Engineer: The target is an ABM domain-containing protein from Pseudomonadaceae.

Target sequence: MQYAEEIHTAIRFAFDPERRQALLEGLAPRLAACLASHQGLLESSLEVGTDGDWLVQRSRWRSPQAAHQALGDGSCGAQLLGEAIWRYGARSVWFE

Starting nanobody sequence: EVQLVESGGGLVQAGGSLRLSCVASGITFGLYFMAWYRQPPGNERDWVATIASGITQYADSVKGRFTVSRDNAKNTLYLQMNSLEPEDTATYYCWDFILKIWGQGTLVTVSS

Predicted structure:
């Protein structure tokens, strides 16, 4: 049997309020497009903090390998996680 | 099947250094989304450090003293611990965020 178990990822971006617009309008659409380009993505959503200081990108993947393809080294996901810090000014990127 | 095995724990005097290793077996895509946690005796498991595709992050209590790194050729995650304090005494675990698996743990004891 080679069926892979579905898995979930939750990636939290924490930021100062002045960075909120850059993350919501810059990072989030690019990350959504990146993840959606992968056939192994089953569901995805963005949760935004009601008090404004964080975002969570939640995704359900067909398999661990699918998540790795989208988020591992050399992927658009890996690039965007780095850019969250250095380009968009997030304070942290957490995997929950 | 992937397994994580920590090693490098032991007894060390305060002010000393220790390097922990976490070796993955059965993995072919690398260790890119990994963390170190620790469980002090009688306490809950606490986050120590994360490495996520080149991004490293640290708990405030260890920042400046601990360094997480990896060697993809060896499928090994490292935690370099410097300026150790008795409060660093704990069982240290590695965690893979993608696979959602823990290692078995390695005990670090820091004596005063």
């Amino acid at each position: 049997m080679q069926y892979a178990e579905e898995i979930h990822t939750a990636i939290r971006f924490a930021f100062d309020p002045e960075r909120r617009q850059a993350l919501l309008e810059g990072l989030a659409p690019r990350l959504a497009a990146c993840l959606a380009s992968h056939q192994g993505l089953l569901e995805s959503s963005l949760e935004v903090g009601t008090d404004g200081d964080w975002l969570v990108q939640r995704s359900r993947w067909r398999s661990p390998q699918a998540a790795h393809q989208a988020l591992g080294d050399g992927s658009c996901g890996a690039q965007l996680l780095g850019e969250a810090i250095w380009r968009y000014g997030a304070r942290s990127v957490w995997f929950e | 099947e992937v397994q994580l095995v920590e090693s490098g724990g032991g007894l060390v005097q305060a002010g000393g250094s220790l390097r922990l290793s976490c070796v993955a077996s059965g993995i072919t895509f690398g260790l890119y989304f990994m963390a170190w946690y620790r469980q002090p005796p009688g306490n809950e498991r606490d986050w120590v450090a994360t490495i996520a595709s080149g991004i490293t992050q640290y708990a405030d209590s260890v920042k400046g003293r601990f360094t997480v790194s990896r060697d993809n050729a060896k499928n090994t995650l490292y935690l370099q611990m410097n300026s150790l304090e008795p409060e660093d005494t704990a069982t240290y675990y590695c965690w893979d965020f993608i696979l959602k698996i823990w290692g078995q743990g390695t005990l670090v004891t820091v004596s005063s």

Analyst: All structures and outcomes here are computed predictions, with no experimental check.

Engineer: Numbering each chain sequentially, is the binder's Thr50Gln+Ala52Phe candidate predicted to bind worse than the starting design, our baseline?

Analyst: No, it is about equivalent, so the baseline stays. In CDR2, Thr50 only grazes target Trp94, while Gln50 packs against it and hydrogen-bonds to the backbone of target Val93. Phe52 keeps alanine's contact with target Phe95 and also reaches Leu81 and Val93. The contacts don't explain why these additions bring no gain.

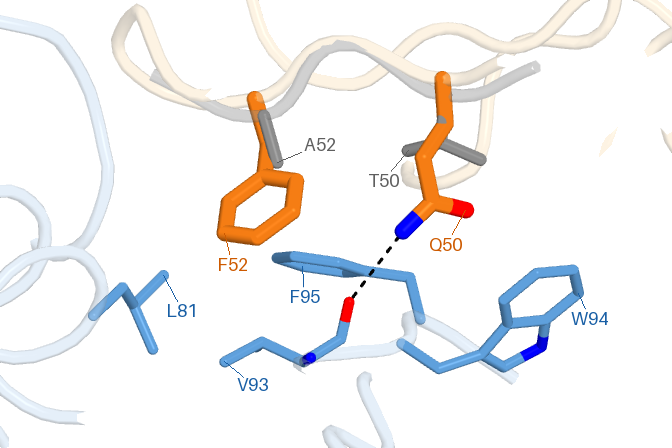
Thr50Gln+Ala52Phe beside target Leu81, Val93, Trp94 and Phe95, with old side chains gray, new ones orange and target residues blue. These views use one predicted model apiece and draw its polar contacts as dashes; the text counts only contacts that most of the models share.

Engineer: Does Tyr32Ile+Ile98Lys enhance predicted binding?

Analyst: No, it reduces it sharply. In the baseline, CDR1's Tyr32 rests on target Asp73, and CDR3's Ile98 on target Pro64 and Ala67. The candidate has no reliable pose. A charged lysine may suit that nonpolar helix patch poorly, but either mutation could be responsible.

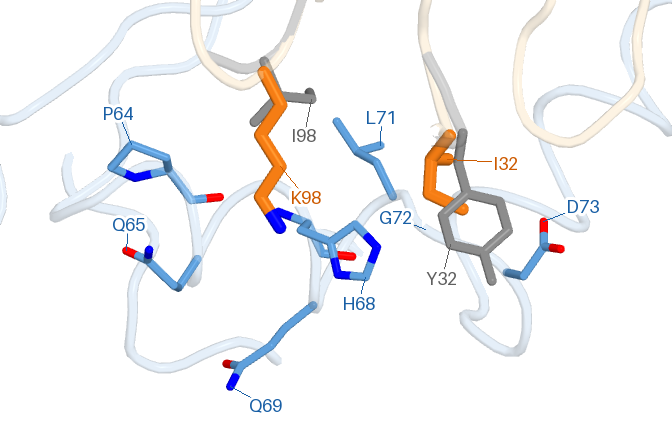
Tyr32Ile+Ile98Lys, overlaid on the baseline pose, near target Pro64, His68 and Asp73.

Engineer: With Tyr32Pro+Phe33Trp, would predicted binding suffer?

Analyst: Yes, it would suffer, and the pose becomes uncertain. Beside Tyr32 in CDR1, Phe33 normally sits against target Leu71, Gly72, Leu81 and Phe95. Tryptophan might crowd that mostly hydrophobic site, or proline might distort the loop.

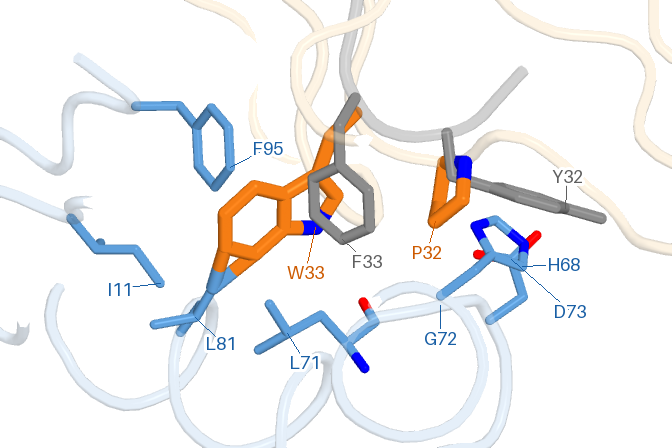
Tyr32Pro+Phe33Trp near target Leu71, Asp73, Leu81 and Phe95.

Engineer: Suppose someone swaps in Phe33Leu+Gly54Ser. Is that a predicted upgrade?

Analyst: Yes, an upgrade, and both mutations enter the baseline. Leu33 keeps target Leu71 and Phe95 but gives up Gly72 and Leu81. In CDR2, Gly54 has no consistent contact, whereas Ser54 brushes target Gly82 and Trp86. A smaller hydrophobic residue at 33 may fit more comfortably, though the credit belongs to the pair.

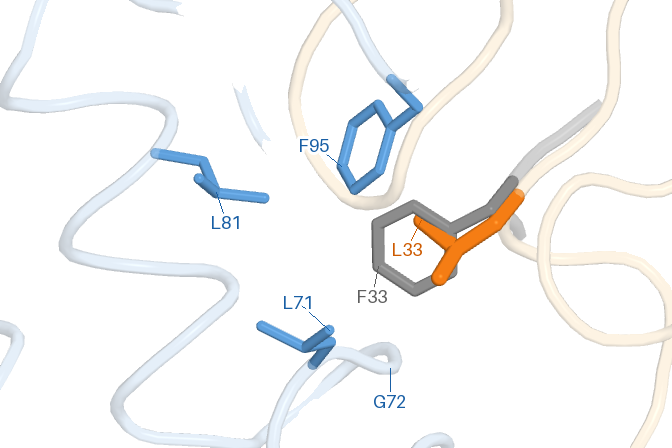
Phe33Leu with target Leu71, Gly72, Leu81 and Phe95.

Engineer: Is Thr50Ser+Ser53Asp predicted to bind worse than this new baseline?

Analyst: Yes, it is worse. Ser50 skims target Trp94 just as threonine does. CDR2's Asp53 keeps serine's contact with target Ala78, but brings a negative charge close to target Asp73. That repulsion may outweigh gains elsewhere: binder Tyr32 meets target Ala78 and hydrogen-bonds to the Leu71 backbone, and binder Asn72 hydrogen-bonds to target Asp73.

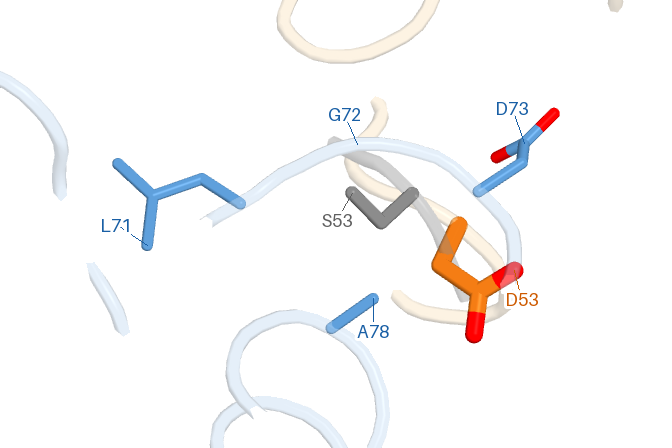
Ser53Asp near target Leu71, Gly72, Asp73 and Ala78.

Engineer: Does Phe29Tyr improve binding in the predictions?

Analyst: No, it reduces binding. CDR1's Phe29 lies against target Gln65 and His68, with a backbone hydrogen bond to His68. Tyrosine keeps both His68 interactions but trades Gln65 for Pro64. Its hydroxyl gains no hydrogen bond to the target, although so small a shift doesn't clearly explain the loss.

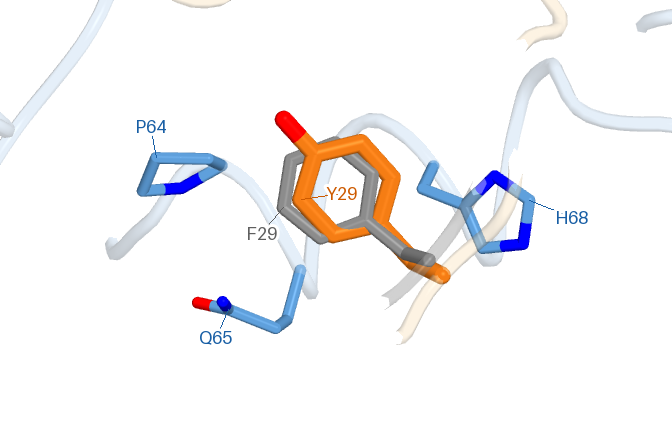
Phe29Tyr beside target Pro64, Gln65 and His68.

Engineer: Would Thr28Val+Ile55Lys be expected to hurt binding?

Analyst: Yes, badly, and no dependable pose remains. CDR1's Thr28 has no lasting target contact, but CDR2's Ile55 nestles among target Leu81, Gly82, Ile85 and Val93. Putting a charge into that hydrophobic patch is the likelier cause, though it isn't tested alone.

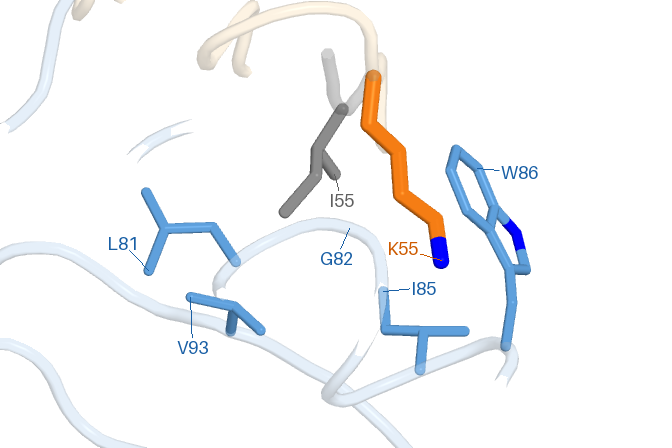
Ile55Lys, overlaid on the baseline pose, among target Leu81, Gly82, Ile85, Trp86 and Val93.

Engineer: Say we swap in Tyr32Gly. Is that a step up for predicted binding?

Analyst: Yes, a step up, and it joins the baseline. Tyr32 leans on target His68 and Asp73, while glycine merely grazes His68. Binder Asn72 also gains a hydrogen bond to target Asp73. Removing the ring may relieve crowding or let CDR1 settle differently, so a side chain that makes contacts isn't necessarily helping.

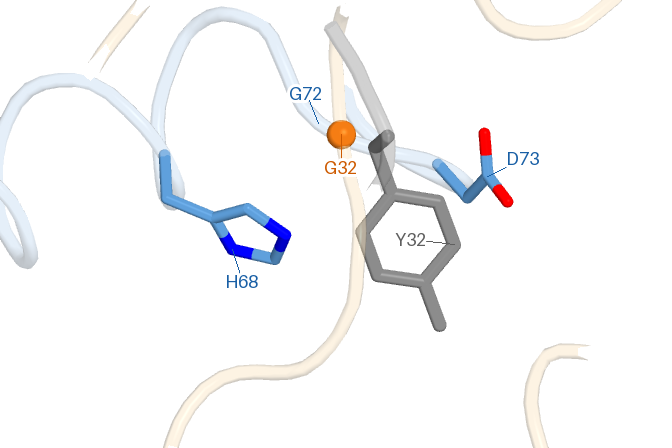
Tyr32Gly near target His68, Gly72 and Asp73.

Engineer: Is Gly32Arg+Ser53Leu a poorer binder than the baseline in the predictions?

Analyst: Yes, much poorer, with no trustworthy pose. Gly32's light touch on target His68 and Ser53's contact with target Ala78 both come from small residues. Enlarging the two could crowd the target's Gly72 and Asp73 loop, whatever attraction arginine might offer the aspartate.

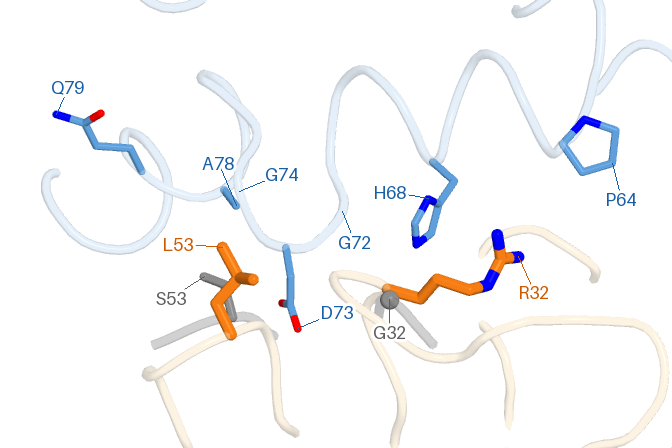
Gly32Arg+Ser53Leu, overlaid on the baseline pose, near target His68, Asp73 and Ala78.

Engineer: Does Ser53Phe+Phe97Val strengthen predicted binding?

Analyst: No, it weakens it greatly, and the binder can't be placed reliably. Ser53, next to target Ala78, becomes a bulky ring, while CDR3's Phe97, which rests on target Phe95, shrinks considerably. Crowding at one site and lost packing at the other are both plausible.

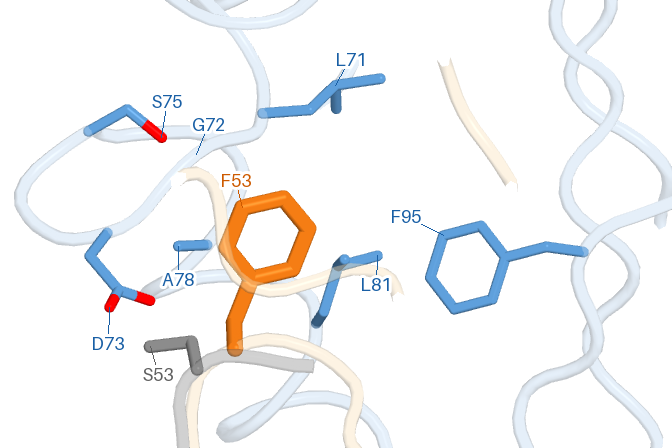
Ser53Phe, overlaid on the baseline pose, near target Asp73, Ala78 and Leu81.

Engineer: If Phe29Ser is made, does modelled binding suffer?

Analyst: Yes, it suffers. Phe29 now spans target Pro64, Gln65 and His68. Serine still touches and hydrogen-bonds to His68, but loses the other two. Since tyrosine also falls short, this helix surface seems to prefer a broad ring with no polar tip.

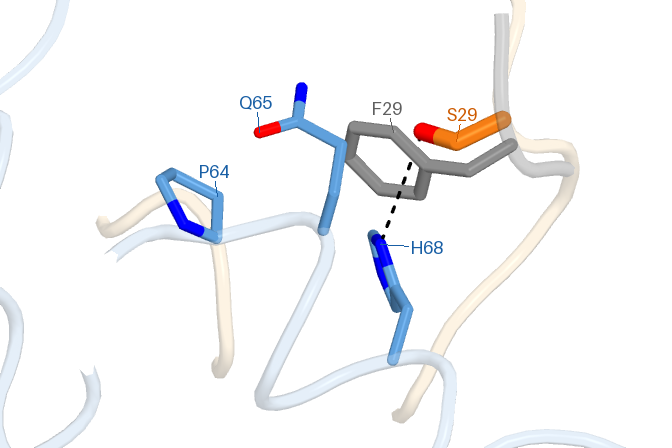
Phe29Ser beside target Pro64, Gln65 and His68.

Engineer: Suppose Gly30Leu+Phe97Tyr goes in. Would the predictions call that an upgrade?

Analyst: No, a steep downgrade, without a settled pose. CDR1's Gly30 lies just within reach of target His68, and leucine adds bulk while restricting the backbone. Tyrosine adds a hydroxyl to the nonpolar contact between Phe97 and target Phe95. Either could be costly.

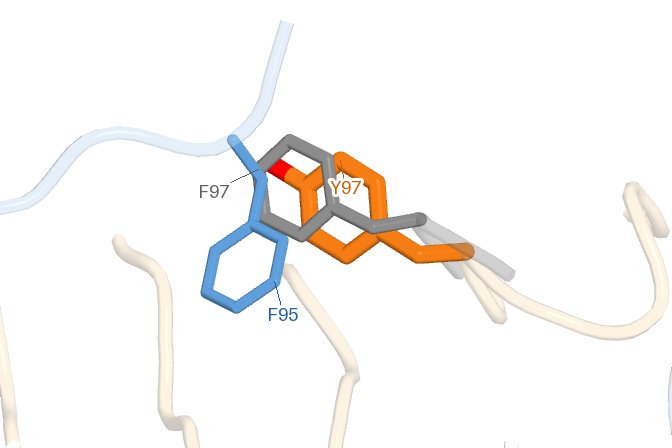
Phe97Tyr with target Phe95.

Engineer: Is Gly32Arg+Ile98Leu expected to bind worse than the baseline?

Analyst: Yes, far worse, and its placement is unclear. Ile98 fits against target Pro64, Ala67 and His68, and leucine keeps its size but changes the branching. Arginine again replaces the glycine that skims target His68. Its presence in two large losses makes it a suspect, without clearing leucine.

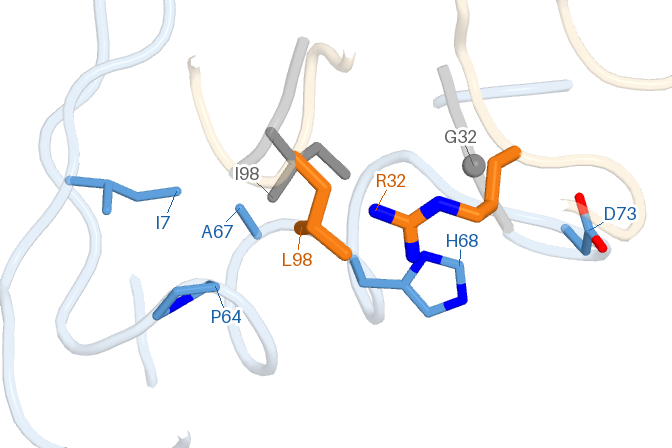
Gly32Arg+Ile98Leu near target Pro64, Ala67, His68 and Asp73.

Engineer: Does Phe29Arg+Gly30Ala enhance computed binding?

Analyst: No, it reduces it heavily, leaving no credible pose. The ring covering target Pro64, Gln65 and His68 becomes a flexible, charged chain, and the neighbouring glycine by His68 gains a methyl group. That fits a preference for phenylalanine at 29, though alanine may contribute.

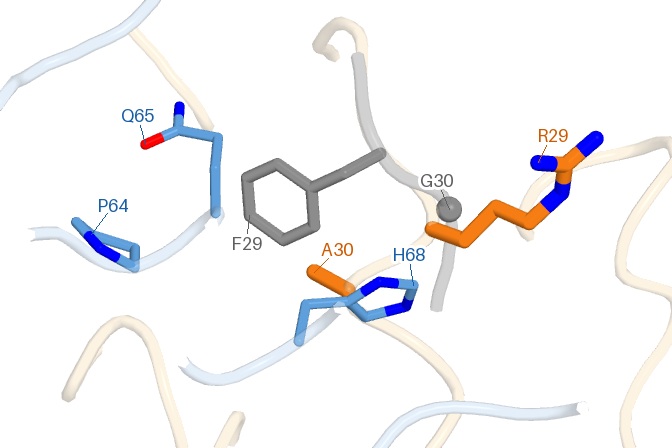
Phe29Arg+Gly30Ala, overlaid on the baseline pose, beside target Pro64, Gln65 and His68.

Engineer: Would predicted binding suffer with Leu31Gln+Leu99Trp?

Analyst: Yes, severely. CDR1's Leu31 makes a backbone hydrogen bond to target His68, whereas Gln31 only brushes His68 and Asp73. Binder Phe29 loses its backbone bond to His68 too. In CDR3, Trp99 keeps leucine's contact with target Pro64 and adds Gln65. The lost bonds suggest that CDR1 shifts, and either mutation might cause that.

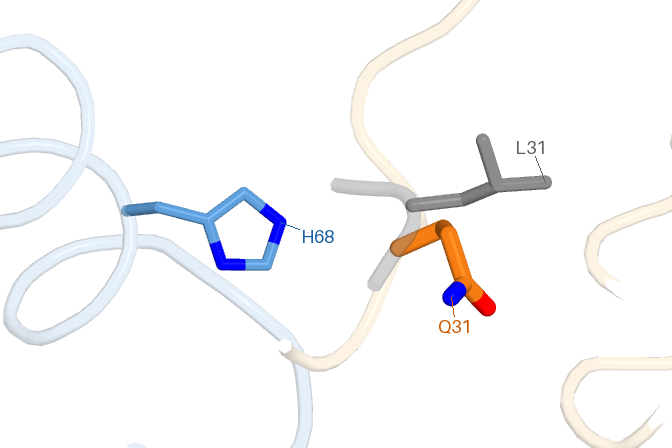
Leu31Gln beside target His68.

Engineer: Suppose we swap in Lys100Ser. Is that an upgrade for modelled binding?

Analyst: No, a major downgrade, and the pose is no longer dependable. CDR3's Lys100 hydrogen-bonds to the backbones of target His8 and Glu96. Serine is uncharged and probably too short to do the same. As this mutation comes alone, the loss points directly to the lysine.

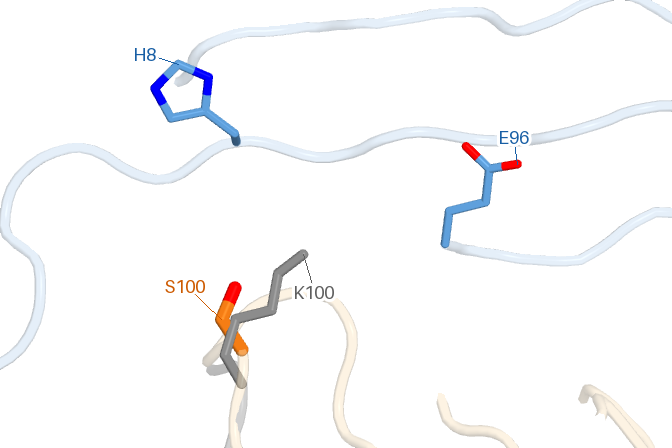
Lys100Ser with target His8 and Glu96.

Engineer: Is Ala52Ile+Phe97Ile predicted to bind worse than the baseline?

Analyst: No, it is better, and both mutations are carried forward. Ile52 extends alanine's contact with target Phe95 to Leu81 and Val93, while Ile97 keeps phenylalanine's contact with Phe95. Binder Ser53 leaves target Ala78, and Lys100 loses its bond to target Glu96. Fuller hydrophobic packing at 52 may help, but Phe52 reaches the same residues in an earlier pair without a gain, so shape or the change at 97 may matter too.

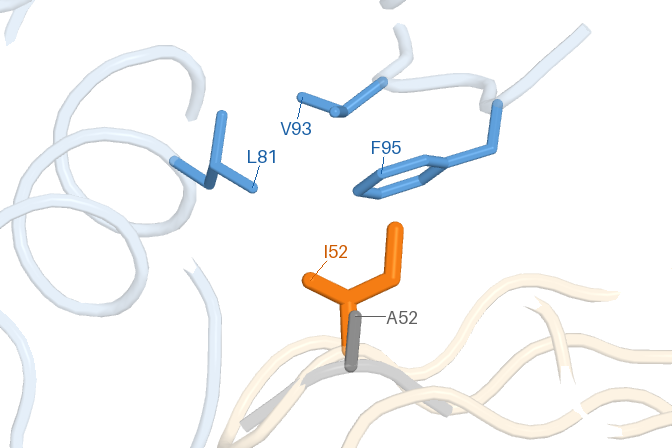
Ala52Ile against target Leu81, Val93 and Phe95.

Engineer: Does Gly32Lys+Ser53Asp enhance predicted binding?

Analyst: No, it reduces it sharply. Lys32 presses on target Asp73, which glycine now only grazes. Ser53's hydrogen bond to Asp73 gives way to an aspartate lying against that same negative charge. Binder Tyr37 and Gln57 gain contacts with target Trp94 and Ile85, respectively, but Ile52 loses target Val93. Repulsion would fit both Asp53 candidates, and bulk at 32 may add to it.

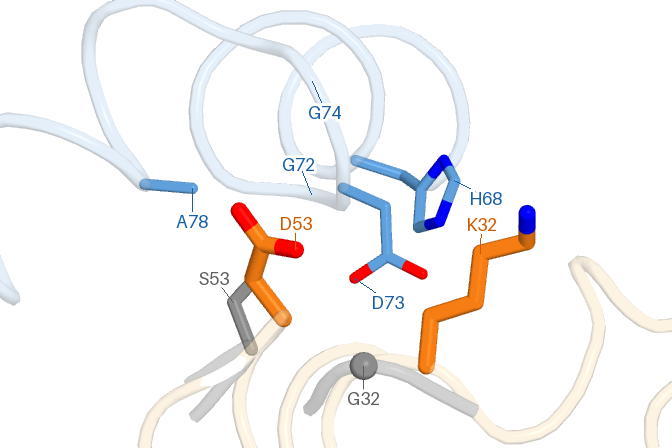
Gly32Lys+Ser53Asp near target His68, Asp73 and Ala78.

Engineer: Which design comes out best overall?

Analyst: The one carrying Tyr32Gly+Phe33Leu+Ala52Ile+Gly54Ser+Phe97Ile. It is predicted to bind far better than the start, with a confidently modelled interface.

Its sequence is: EVQLVESGGGLVQAGGSLRLSCVASGITFGLGLMAWYRQPPGNERDWVATIISSITQYADSVKGRFTVSRDNAKNTLYLQMNSLEPEDTATYYCWDIILKIWGQGTLVTVSS

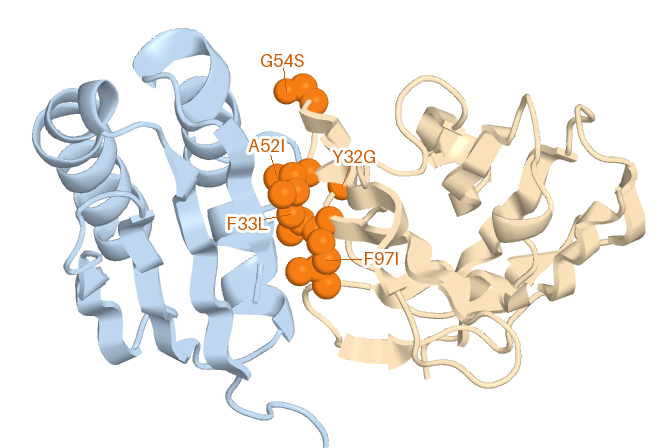
The whole final complex, with the target pale blue, the binder pale orange and side chains that differ from the start as orange spheres.

Engineer: What does this target want from a binder?

Analyst: The predictions favor medium-sized hydrophobic side chains where the target's helices meet its strands: binder Leu33, Ile52, Ile55 and Ile97 together cover target Leu71, Leu81, Ile85, Val93 and Phe95. Nearby, framework Trp47 rests on target Trp94. Along the target helix from Pro64 to His68, they favor phenylalanine at binder position 29, with Ile98 and Leu99 supplying further nonpolar packing.

Polar contacts complete the modelled interface. Binder Lys100 bonds to the backbone of target His8, Gln57 to that of Val93, and the Phe29 backbone to His68. Target Asp73 takes a hydrogen bond from binder Ser53 and a salt bridge from framework Arg70. Beside that target loop, the predictions favor small residues, with glycine at binder position 32 and serine at 53.

They argue most directly against replacing Phe29 with tyrosine or serine, or shortening Lys100 to serine. Less certainly, since the evidence comes from paired mutations, they disfavor a negative charge at 53, added bulk at 30, 32 or 53, and lysine at the hydrophobic positions 55 and 98.